# A nanobody against a glucose/sorbosone dehydrogenase domain

The starting design was a 120-residue nanobody set against a loop-rich surface of its target, a glucose/sorbosone dehydrogenase domain-containing protein from Pseudomonadota. All structures and changes in binding described here came from computation, not experiment. Residues are numbered sequentially along each chain, not by an antibody scheme.

Target sequence: MTTATDSKQTISDLNNLIEIDVATGATREFASGLRNPVGLDWEPGTGALWAVVNERDELGSDLVPDYLTSVRRGAFYGWPYSYYGQHVDTRVSRQKPELVARAVSPDFALGAHVAPLGLAFNNSTVAGFAEGAFVGLHGSWNRRPLNGYEVVFVPFTDGRPSGPIRVVLSGFVDAEGNARGRPVGVSLDGRGGLLVADDVGNSVWRVTTAHNLADSVPIMAEEQLNE

Starting nanobody: QVQLQESGGGSVQAGGSLRLSCVASGSIFRIIEMDWYRQAPGKQRELVAGIFGIVNIDYGDFVKGRFTISRDNAKNTVYLQMDSLKPEDTAVYYCAALAMISINDVKDYWGHGTQVTVSS

Structure prediction before any mutation:
């Protein structure tokens, strides 16, 4: 979130992040080589911009990791020529070895095909979760077993990832392997809860502690009933 | 489904200038990179200049400040301004693009080329 004196904002533009001066409409490239950055947020301790990024398909069930990374002005993250830093994608016919040599490795692998769409840093308001980031994992369609379909927490220490993923909200895939929901966006509600948008379930969930979906009541369904 | 059309080639005396244009058309989701390559008879195709994204520009070593690449994203057009031309710049100049057809599908496209002839 920008201050009243800062007219610049950063947004996703499919394969890069661009900086827009909202007063003038002027644009400039902030970062490049990001294959489909979706969730963006500012890490509260350092002020650094972070993104969750959906990587390319068709390199097998274990490649390429979708990731969470800090984003530096002017940095290049490899797409389409390389993945997860400097791992060359040999399927690209025209190669750019000098550009790939400058590719930045992402900070944290979320896993292949998990499809991270939502990102929100915990600002000490959601009990049970310390410094770190909530990530909405929309989930795979192109692997077995299905991957993602959860909201997870990435713990941070001193503004950097510091431990393994912890599950926050689960139960979106039933025992038969069918999706009954898929997380999209996540946001803090300012009252100790995490809001989770669910496009397949057509619902919004409110989470205060780690839960399976069966133990939660969707906010959108309650709102429709009280209309 | 993407087509690249070069124009602006021709004959010029040494020391002269030419401006090449390349227009991309067809079913394009996003153009990632647009480049100029050249190929002289009996030689391998070599990069002249390329633009990746908005700001990343590469030039072949032989250019030595004589050529300038630019693009007009609104028109899906890339330009090559060639100044101080030398006879060794004589070649067929090709436009090339890496383009997204969809979020998951990146393809490489080449134009038919335009002849540049520099006489001494």
């Amino acid at each position: 979130m920008t201050t009243a004196t800062d007219s610049k904002q950063t947004i996703s533009d499919l394969n890069n992040l661009i900086e827009i001066d909202v007063a003038t409409g002027a644009t400039r490239e902030f970062a490049s080589g990001l294959r489909n950055p979706v969730g963006l947020d500012w890490e509260p301790g350092t002020g650094a911009l972070w993104a969750v990024v959906n990587e390319r398909d068709e390199l097998g069930s274990d490649l390429v990791p979708d990731y969470l990374t800090s984003v530096r002005r002017g940095a290049f993250y490899g797409w389409p020529y390389s993945y997860y830093g400097q791992h060359v994608d040999t399927r690209v016919s025209r190669q750019k070895p000098e550009l790939v040599a400058r590719a930045v490795s992402p900070d944290f692998a979320l896993g292949a095909h998990v499809a991270p769409l939502g990102l929100a840093f915990n600002n000490s308001t959601v009990a049970g979760f310390a410094e770190g980031a909530f990530v909405g994992l929309h989930g795979s369609w192109n692997r077995r077993p299905l991957n993602g379909y959860e909201v997870v927490f990435v713990p941070f220490t001193d503004g950097r990832p510091s431990g393994p993923i912890r599950v926050v909200l689960s139960g979106f895939v039933d025992a038969e392997g069918n999706a009954r929901g898929r997380p999209v966006g996540v946001s803090l509600d300012g009252r100790g809860g995490l809001l989770v948008a669910d496009d397949v379930g057509n619902s919004v969930w409110r989470v205060t502690t780690a839960h399976n979906l069966a133990d939660s009541v969707p906010i959108m369904a309650e709102e429709q009933l009280n209309e | 489904q993407v087509q690249l059309q070069e124009s602006g080639g021709g004959s010029v005396q040494a020391g002269g200038s030419l401006r090449l244009s390349c227009v991309a058309s067809g079913s394009i989701f996003r153009i990632i990179e647009m480049d100029w390559y050249r190929q002289a008879p009996g030689k391998q195709r070599e990069l002249v200049a390329g633009i990746f994204g908005i700001v990343n520009i590469d030039y072949g070593d032989f250019v030595k400040g004589r050529f300038t690449i630019s693009r007009d994203n609104a028109k899906n057009t890339v330009y090559l301004q060639m100044d101080s031309l030398k006879p060794e710049d004589t070649a067929v100049y090709y436009c090339a693009a890496l383009a997204m057809i969809s979020i998951n599908d990146v393809k490489d496209y080449w134009g038919h080329g335009t002849q540049v002839t520099v006489s001494s």

All three binding loops met the target. In CDR1, Glu33 and Asp35 formed salt bridges with the target's Arg94 and Lys96, while Phe29 and Arg30 lay against its Leu14. In CDR2, Phe52 rested on the target's Phe76, Pro80, Tyr81 and Leu99, and Ile54 on its Glu29. CDR3 covered the target's Trp79 and Tyr81 and made hydrogen bonds to its Arg35, Ser93 and Arg94.

Each variant carried two swaps in the nanobody and was compared with the parent sequence, the best design up to that point.

## Glu33Ser and Asp35Thr

The Glu33Ser/Asp35Thr variant was expected to bind more weakly than the parent sequence. Both CDR1 acids had paired with the target's Arg94 and Lys96, and Glu33 had also hydrogen-bonded to its Tyr81. The variant could not be placed reliably on the target. Short, neutral hydroxyl side chains cannot form salt bridges, so this basic patch was probably left without adequate partners.

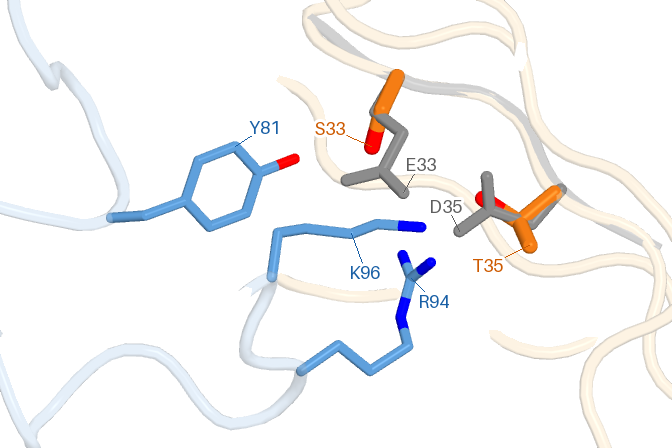
Glu33Ser and Asp35Thr, overlaid on the earlier pose beside target Tyr81, Arg94 and Lys96, with old side chains gray, new ones orange and target residues blue. Only one of the repeated predictions is pictured each time, with dashes for its possible hydrogen bonds; a bond that most other predictions lack is treated as absent in the text.

## Asp58Glu and Leu98Phe

With Asp58Glu and Leu98Phe, the nanobody's predicted hold loosened sharply. Asp58 in CDR2 had only grazed the target's Lys96, whereas Leu98 in CDR3 had nestled against its Tyr81. No trustworthy pose emerged. The first swap kept its charge and the second added a rigid ring, so crowding near Tyr81 was a plausible but unconfirmed cause.

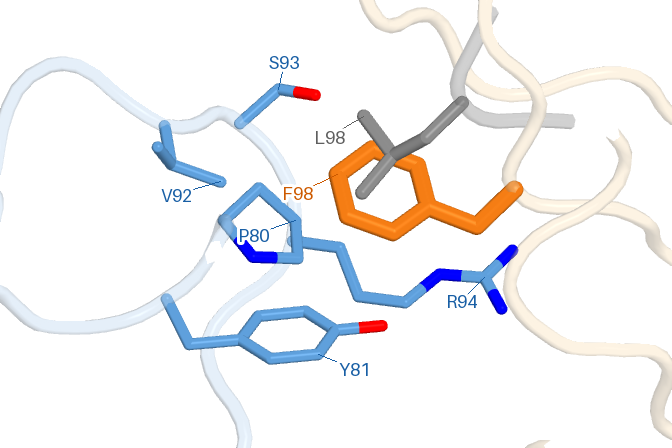
Leu98Phe beside target Pro80, Tyr81, Val92, Ser93 and Arg94.

## Ile54Leu and Asn104Val

Next came Ile54Leu with Asn104Val, which diminished modelled binding. Ile54 had leaned on the target's Glu29, and Asn104 in CDR3 had hydrogen-bonded to its Arg35. The variant's position on the target was again uncertain. Leucine preserved the hydrocarbon character of position 54, but valine has no polar side-chain group to offer arginine, making it the likelier liability.

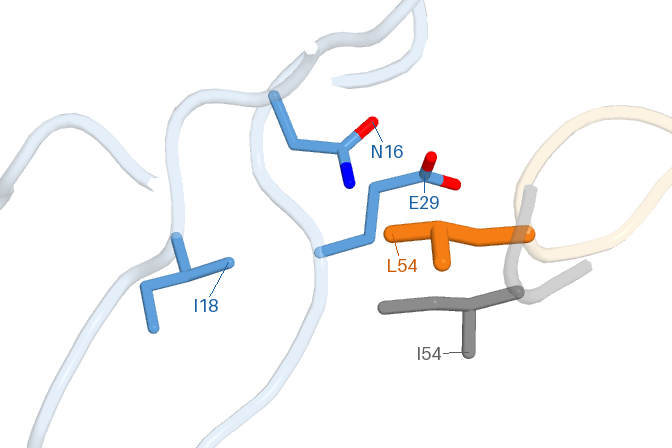
Ile54Leu beside target Asn16, Ile18 and Glu29.

## Arg30Ser and Phe52Val

When Arg30Ser/Phe52Val was set against the parent sequence, the predicted advantage went to the variant. Arg30 had held the target's Asp13 through a salt bridge and a backbone hydrogen bond, and had touched Leu14; serine instead hydrogen-bonded to the target's Asn15. Val52 kept the contacts with Tyr81 and Leu99 but gave up Phe76 and Pro80.

Elsewhere, the nanobody's Asn56 settled against Leu99 and its Ile103 against Arg35, while framework Tyr37 left Arg94. The smaller side chains may have let the loops seat more comfortably, although neither swap could be credited alone. Both were carried forward.

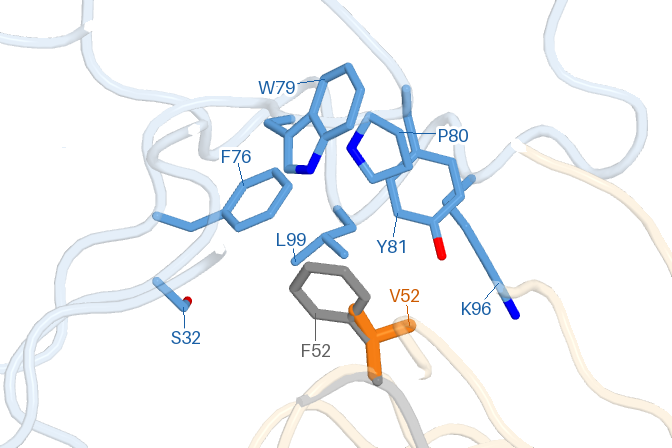
Phe52Val among target Ser32, Phe76, Trp79, Pro80, Tyr81, Lys96 and Leu99.

## Ile54Gly and Val55Ser

With Ile54Gly and Val55Ser installed, the nanobody was predicted to be a superior binder. These CDR2 positions had presented hydrocarbon to the target's Glu29, a strand residue, with Val55 against it and Ile54 by now scarcely in reach. Afterwards, both the Gly54 backbone and Ser55 hydrogen-bonded to it. A flexible, polar turn apparently suited the acidic residue better, and both swaps joined the parent sequence.

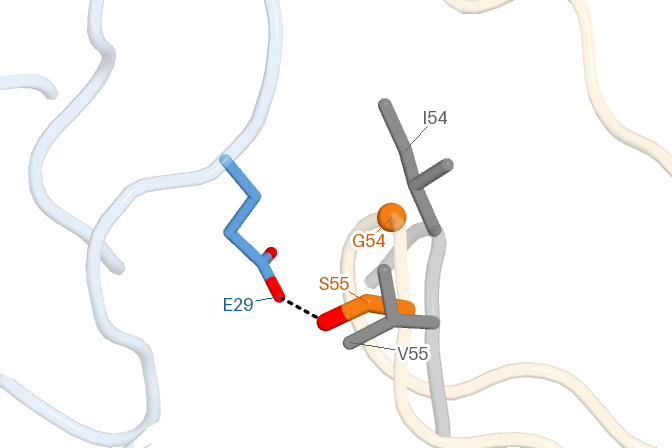
Ile54Gly and Val55Ser beside target Glu29.

## Ser55Thr and Asn104Ser

The Ser55Thr/Asn104Ser variant was expected to bind less tightly than the parent sequence. Thr55 preserved the hydrogen bond to the target's Glu29. Asn104, however, had been bonding to both Arg35 and Asp57 of the target, and serine only brushed them. The neighbouring Ile103 also lost its packing against Arg35. An amide can donate and accept hydrogen bonds, which suits an acid and a base together, and serine was probably too short to do the same job.

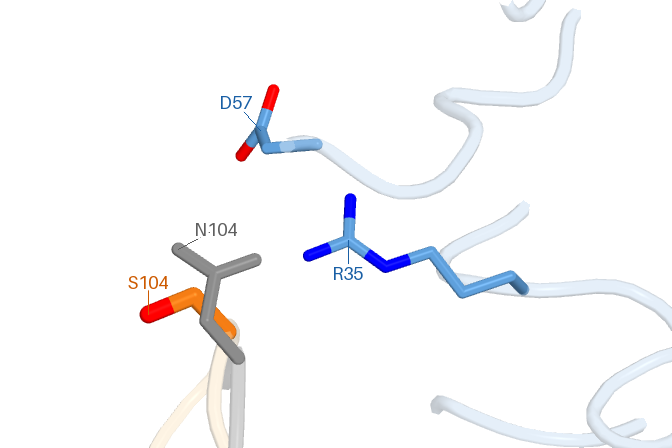
Asn104Ser beside target Arg35 and Asp57.

## Ser55Arg and Asn56Ala

With Ser55Arg and Asn56Ala, the computed hold on the target slackened greatly. Arginine might seem a natural partner for the target's Glu29, yet it merely skimmed that residue and Gly74, forfeiting the serine's hydrogen bond. Asn56 had bonded to the target's Ser32 and lain against its Leu99; alanine made no lasting contact. The nanobody's Val52 also came away from Leu99, suggesting that CDR2 had lost much of its footing.

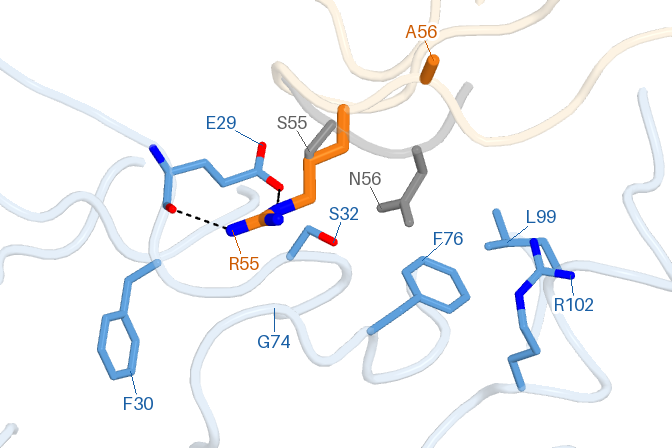
Ser55Arg and Asn56Ala near target Glu29, Ser32, Gly74 and Leu99.

## Gly54Ala and Asn104Ser

Gly54Ala was then examined with Asn104Ser, and predicted binding was reduced. Ala54 kept the backbone hydrogen bond to the target's Glu29 and added some packing, but the adjacent Ser55 lost its own bond to that residue, perhaps displaced by the new methyl group. Ser104 again failed to replace the hydrogen bonds to Arg35 and Asp57, and Ile103 again stopped packing against Arg35. Every replacement of Asn104 had accompanied a decline, though always alongside another swap.

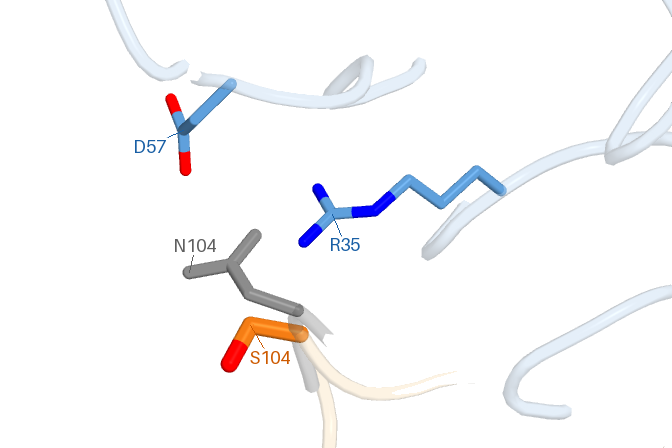
Asn104Ser with target Arg35 and Asp57.

## Asp105Lys and Val106Leu

Between Asp105Lys/Val106Leu and the parent sequence, modelled binding favoured the variant. Position 105 in CDR3 made no persistent target contact with either charge. Val106 had touched the target's Trp79, and the longer leucine reached Pro80 as well. The nanobody's Ile32 gained contact with Asn15 and its Asp108 a hydrogen bond to Ser93, while Ile103 lost packing against Arg35.

Fuller coverage of the nonpolar tryptophan and proline rings was the most direct explanation, although the charge reversal might have helped indirectly. Both swaps were kept.

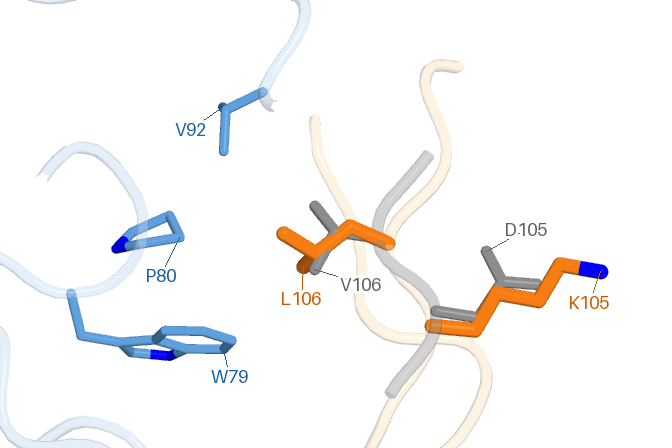
Asp105Lys and Val106Leu near target Trp79, Pro80 and Val92.

## Met100Leu and Ile103Leu

Carrying Met100Leu and Ile103Leu, the nanobody was computed to be an inferior binder. Met100 in CDR3 had rested on the target's Trp79; leucine did so too and also reached Leu14. Position 103 kept its backbone hydrogen bond to Arg35, and the nanobody's Asn104 gained packing against Asp57. These contacts did not explain the decline.

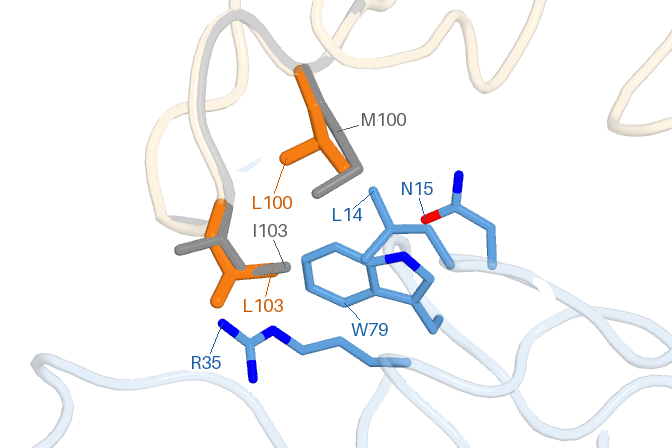
Met100Leu and Ile103Leu near target Leu14, Asn15, Arg35 and Trp79.

## Ser102Thr and Ile103Leu

The Ser102Thr/Ile103Leu variant was expected to bind about as tightly as the parent sequence, which was retained. Neither serine nor threonine at position 102 engaged the target consistently. Leu103 added contact with the target's Leu14 and kept the bond to Arg35, which ran through the backbone and so needed no particular side chain. This apparent tolerance pointed to Met100Leu as the more likely cause of the previous decline.

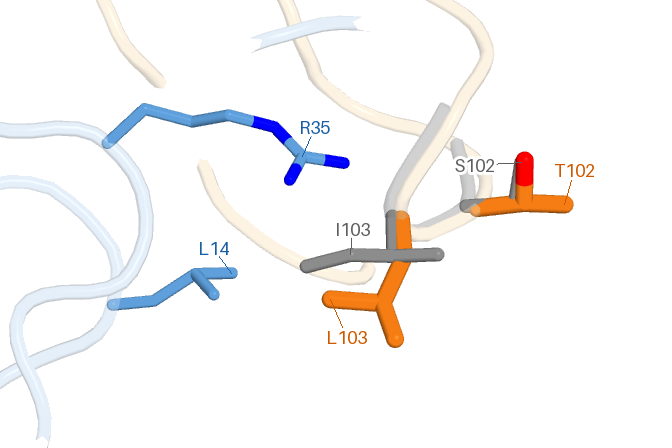
Ser102Thr and Ile103Leu near target Leu14 and Arg35.

## Phe29Leu and Met100Leu

With Phe29Leu and Met100Leu, the predicted grip on the target loosened. Leu29 in CDR1 still touched the target's Leu14, as phenylalanine had. Leu100 again met both Leu14 and Trp79, but the nanobody's Leu106 lost contact with Trp79. Flexible, unbranched methionine may have fitted this surface better than leucine, although the smaller side chain at position 29 could also have contributed.

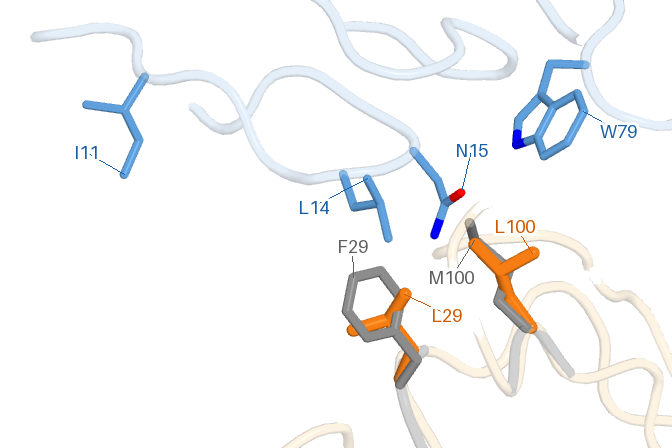
Phe29Leu and Met100Leu near target Ile11, Leu14, Asn15 and Trp79.

## Ala96Gln and Leu106Asp

Ala96Gln was tried with Leu106Asp, and computed binding was greatly diminished. Ala96 in CDR3 had lain at the fringe of the target's Arg94, while Leu106 had covered its Trp79 and Pro80. No dependable pose was found. Stripping water from a carboxylate to set it against nonpolar rings is costly, which could account for the loss, though the larger glutamine might also have interfered.

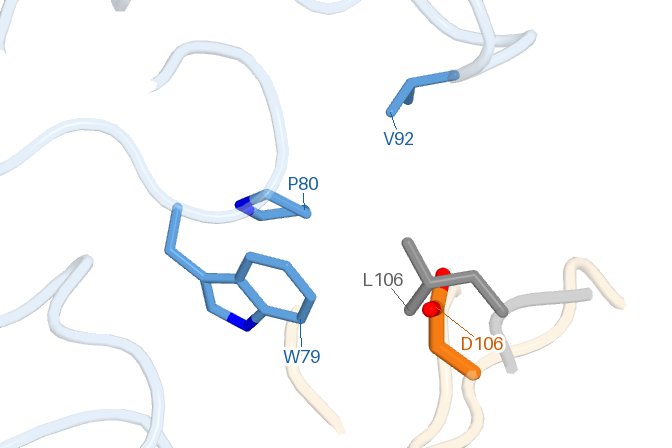
Leu106Asp beside target Trp79, Pro80 and Val92.

## Ser55Lys and Leu98Phe

In the comparison of Ser55Lys/Leu98Phe with the parent sequence, the parent held a large predicted advantage. Like arginine before it, Lys55 made only glancing contact with the target's Glu29 and Gly74, in place of the serine's hydrogen bond. Phe98 left the target's Tyr81, where leucine had sat, for Val92 and Arg94, and the nanobody's Ile103 picked up Asn36. Both variants containing Phe98 had fared very poorly, suggesting that the ring did not fit the leucine's site.

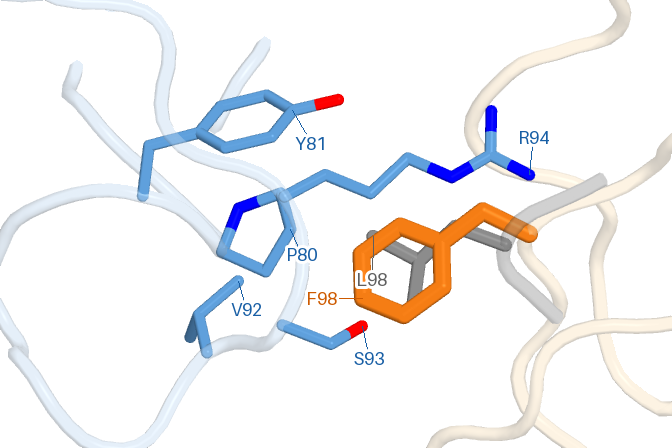
Leu98Phe with target Pro80, Tyr81, Val92, Ser93 and Arg94.

## The resulting design

The best design combined Arg30Ser, Phe52Val, Ile54Gly, Val55Ser, Asp105Lys and Val106Leu. It was predicted to bind far better than the starting nanobody, with moderate confidence in the modelled interface.

Final nanobody: QVQLQESGGGSVQAGGSLRLSCVASGSIFSIIEMDWYRQAPGKQRELVAGIVGGSNIDYGDFVKGRFTISRDNAKNTVYLQMDSLKPEDTAVYYCAALAMISINKLKDYWGHGTQVTVSS

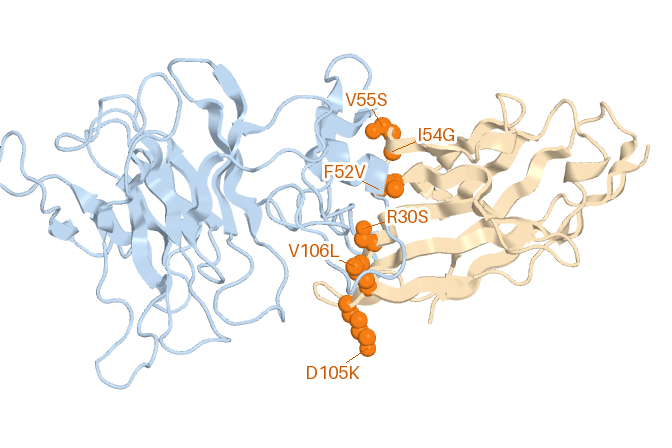
The whole final complex, with the target pale blue, the nanobody pale orange and side chains that differ from the start as orange spheres.

## What the target wanted from a binder

The predictions favoured acids facing the target's Arg94 and Lys96, supplied by the nanobody's Glu33, Asp35, Asp58 and Asp108. On the neighbouring nonpolar surface they favoured moderately sized, non-aromatic side chains: Val52 and Leu98 against Tyr81, Met100 against Trp79, and Leu106 across Trp79 and Pro80. The nanobody's Phe29 covered the target's Leu14.

Polar sites were best served by compact hydrogen-bonding partners: the nanobody's Ser30 for Asn15, Gly54 and Ser55 for Glu29, Asn56 for Ser32, and Asn104 for Arg35. Positions 102 and 103 appeared to tolerate conservative swaps.

Because swaps came in pairs, each individual preference remained an inference. With that limit, the predictions argued against neutralising the CDR1 acids, replacing Asn56 or Asn104, or introducing a long basic side chain at 55, a phenyl ring at 98, leucine at 100 or an acid at 106.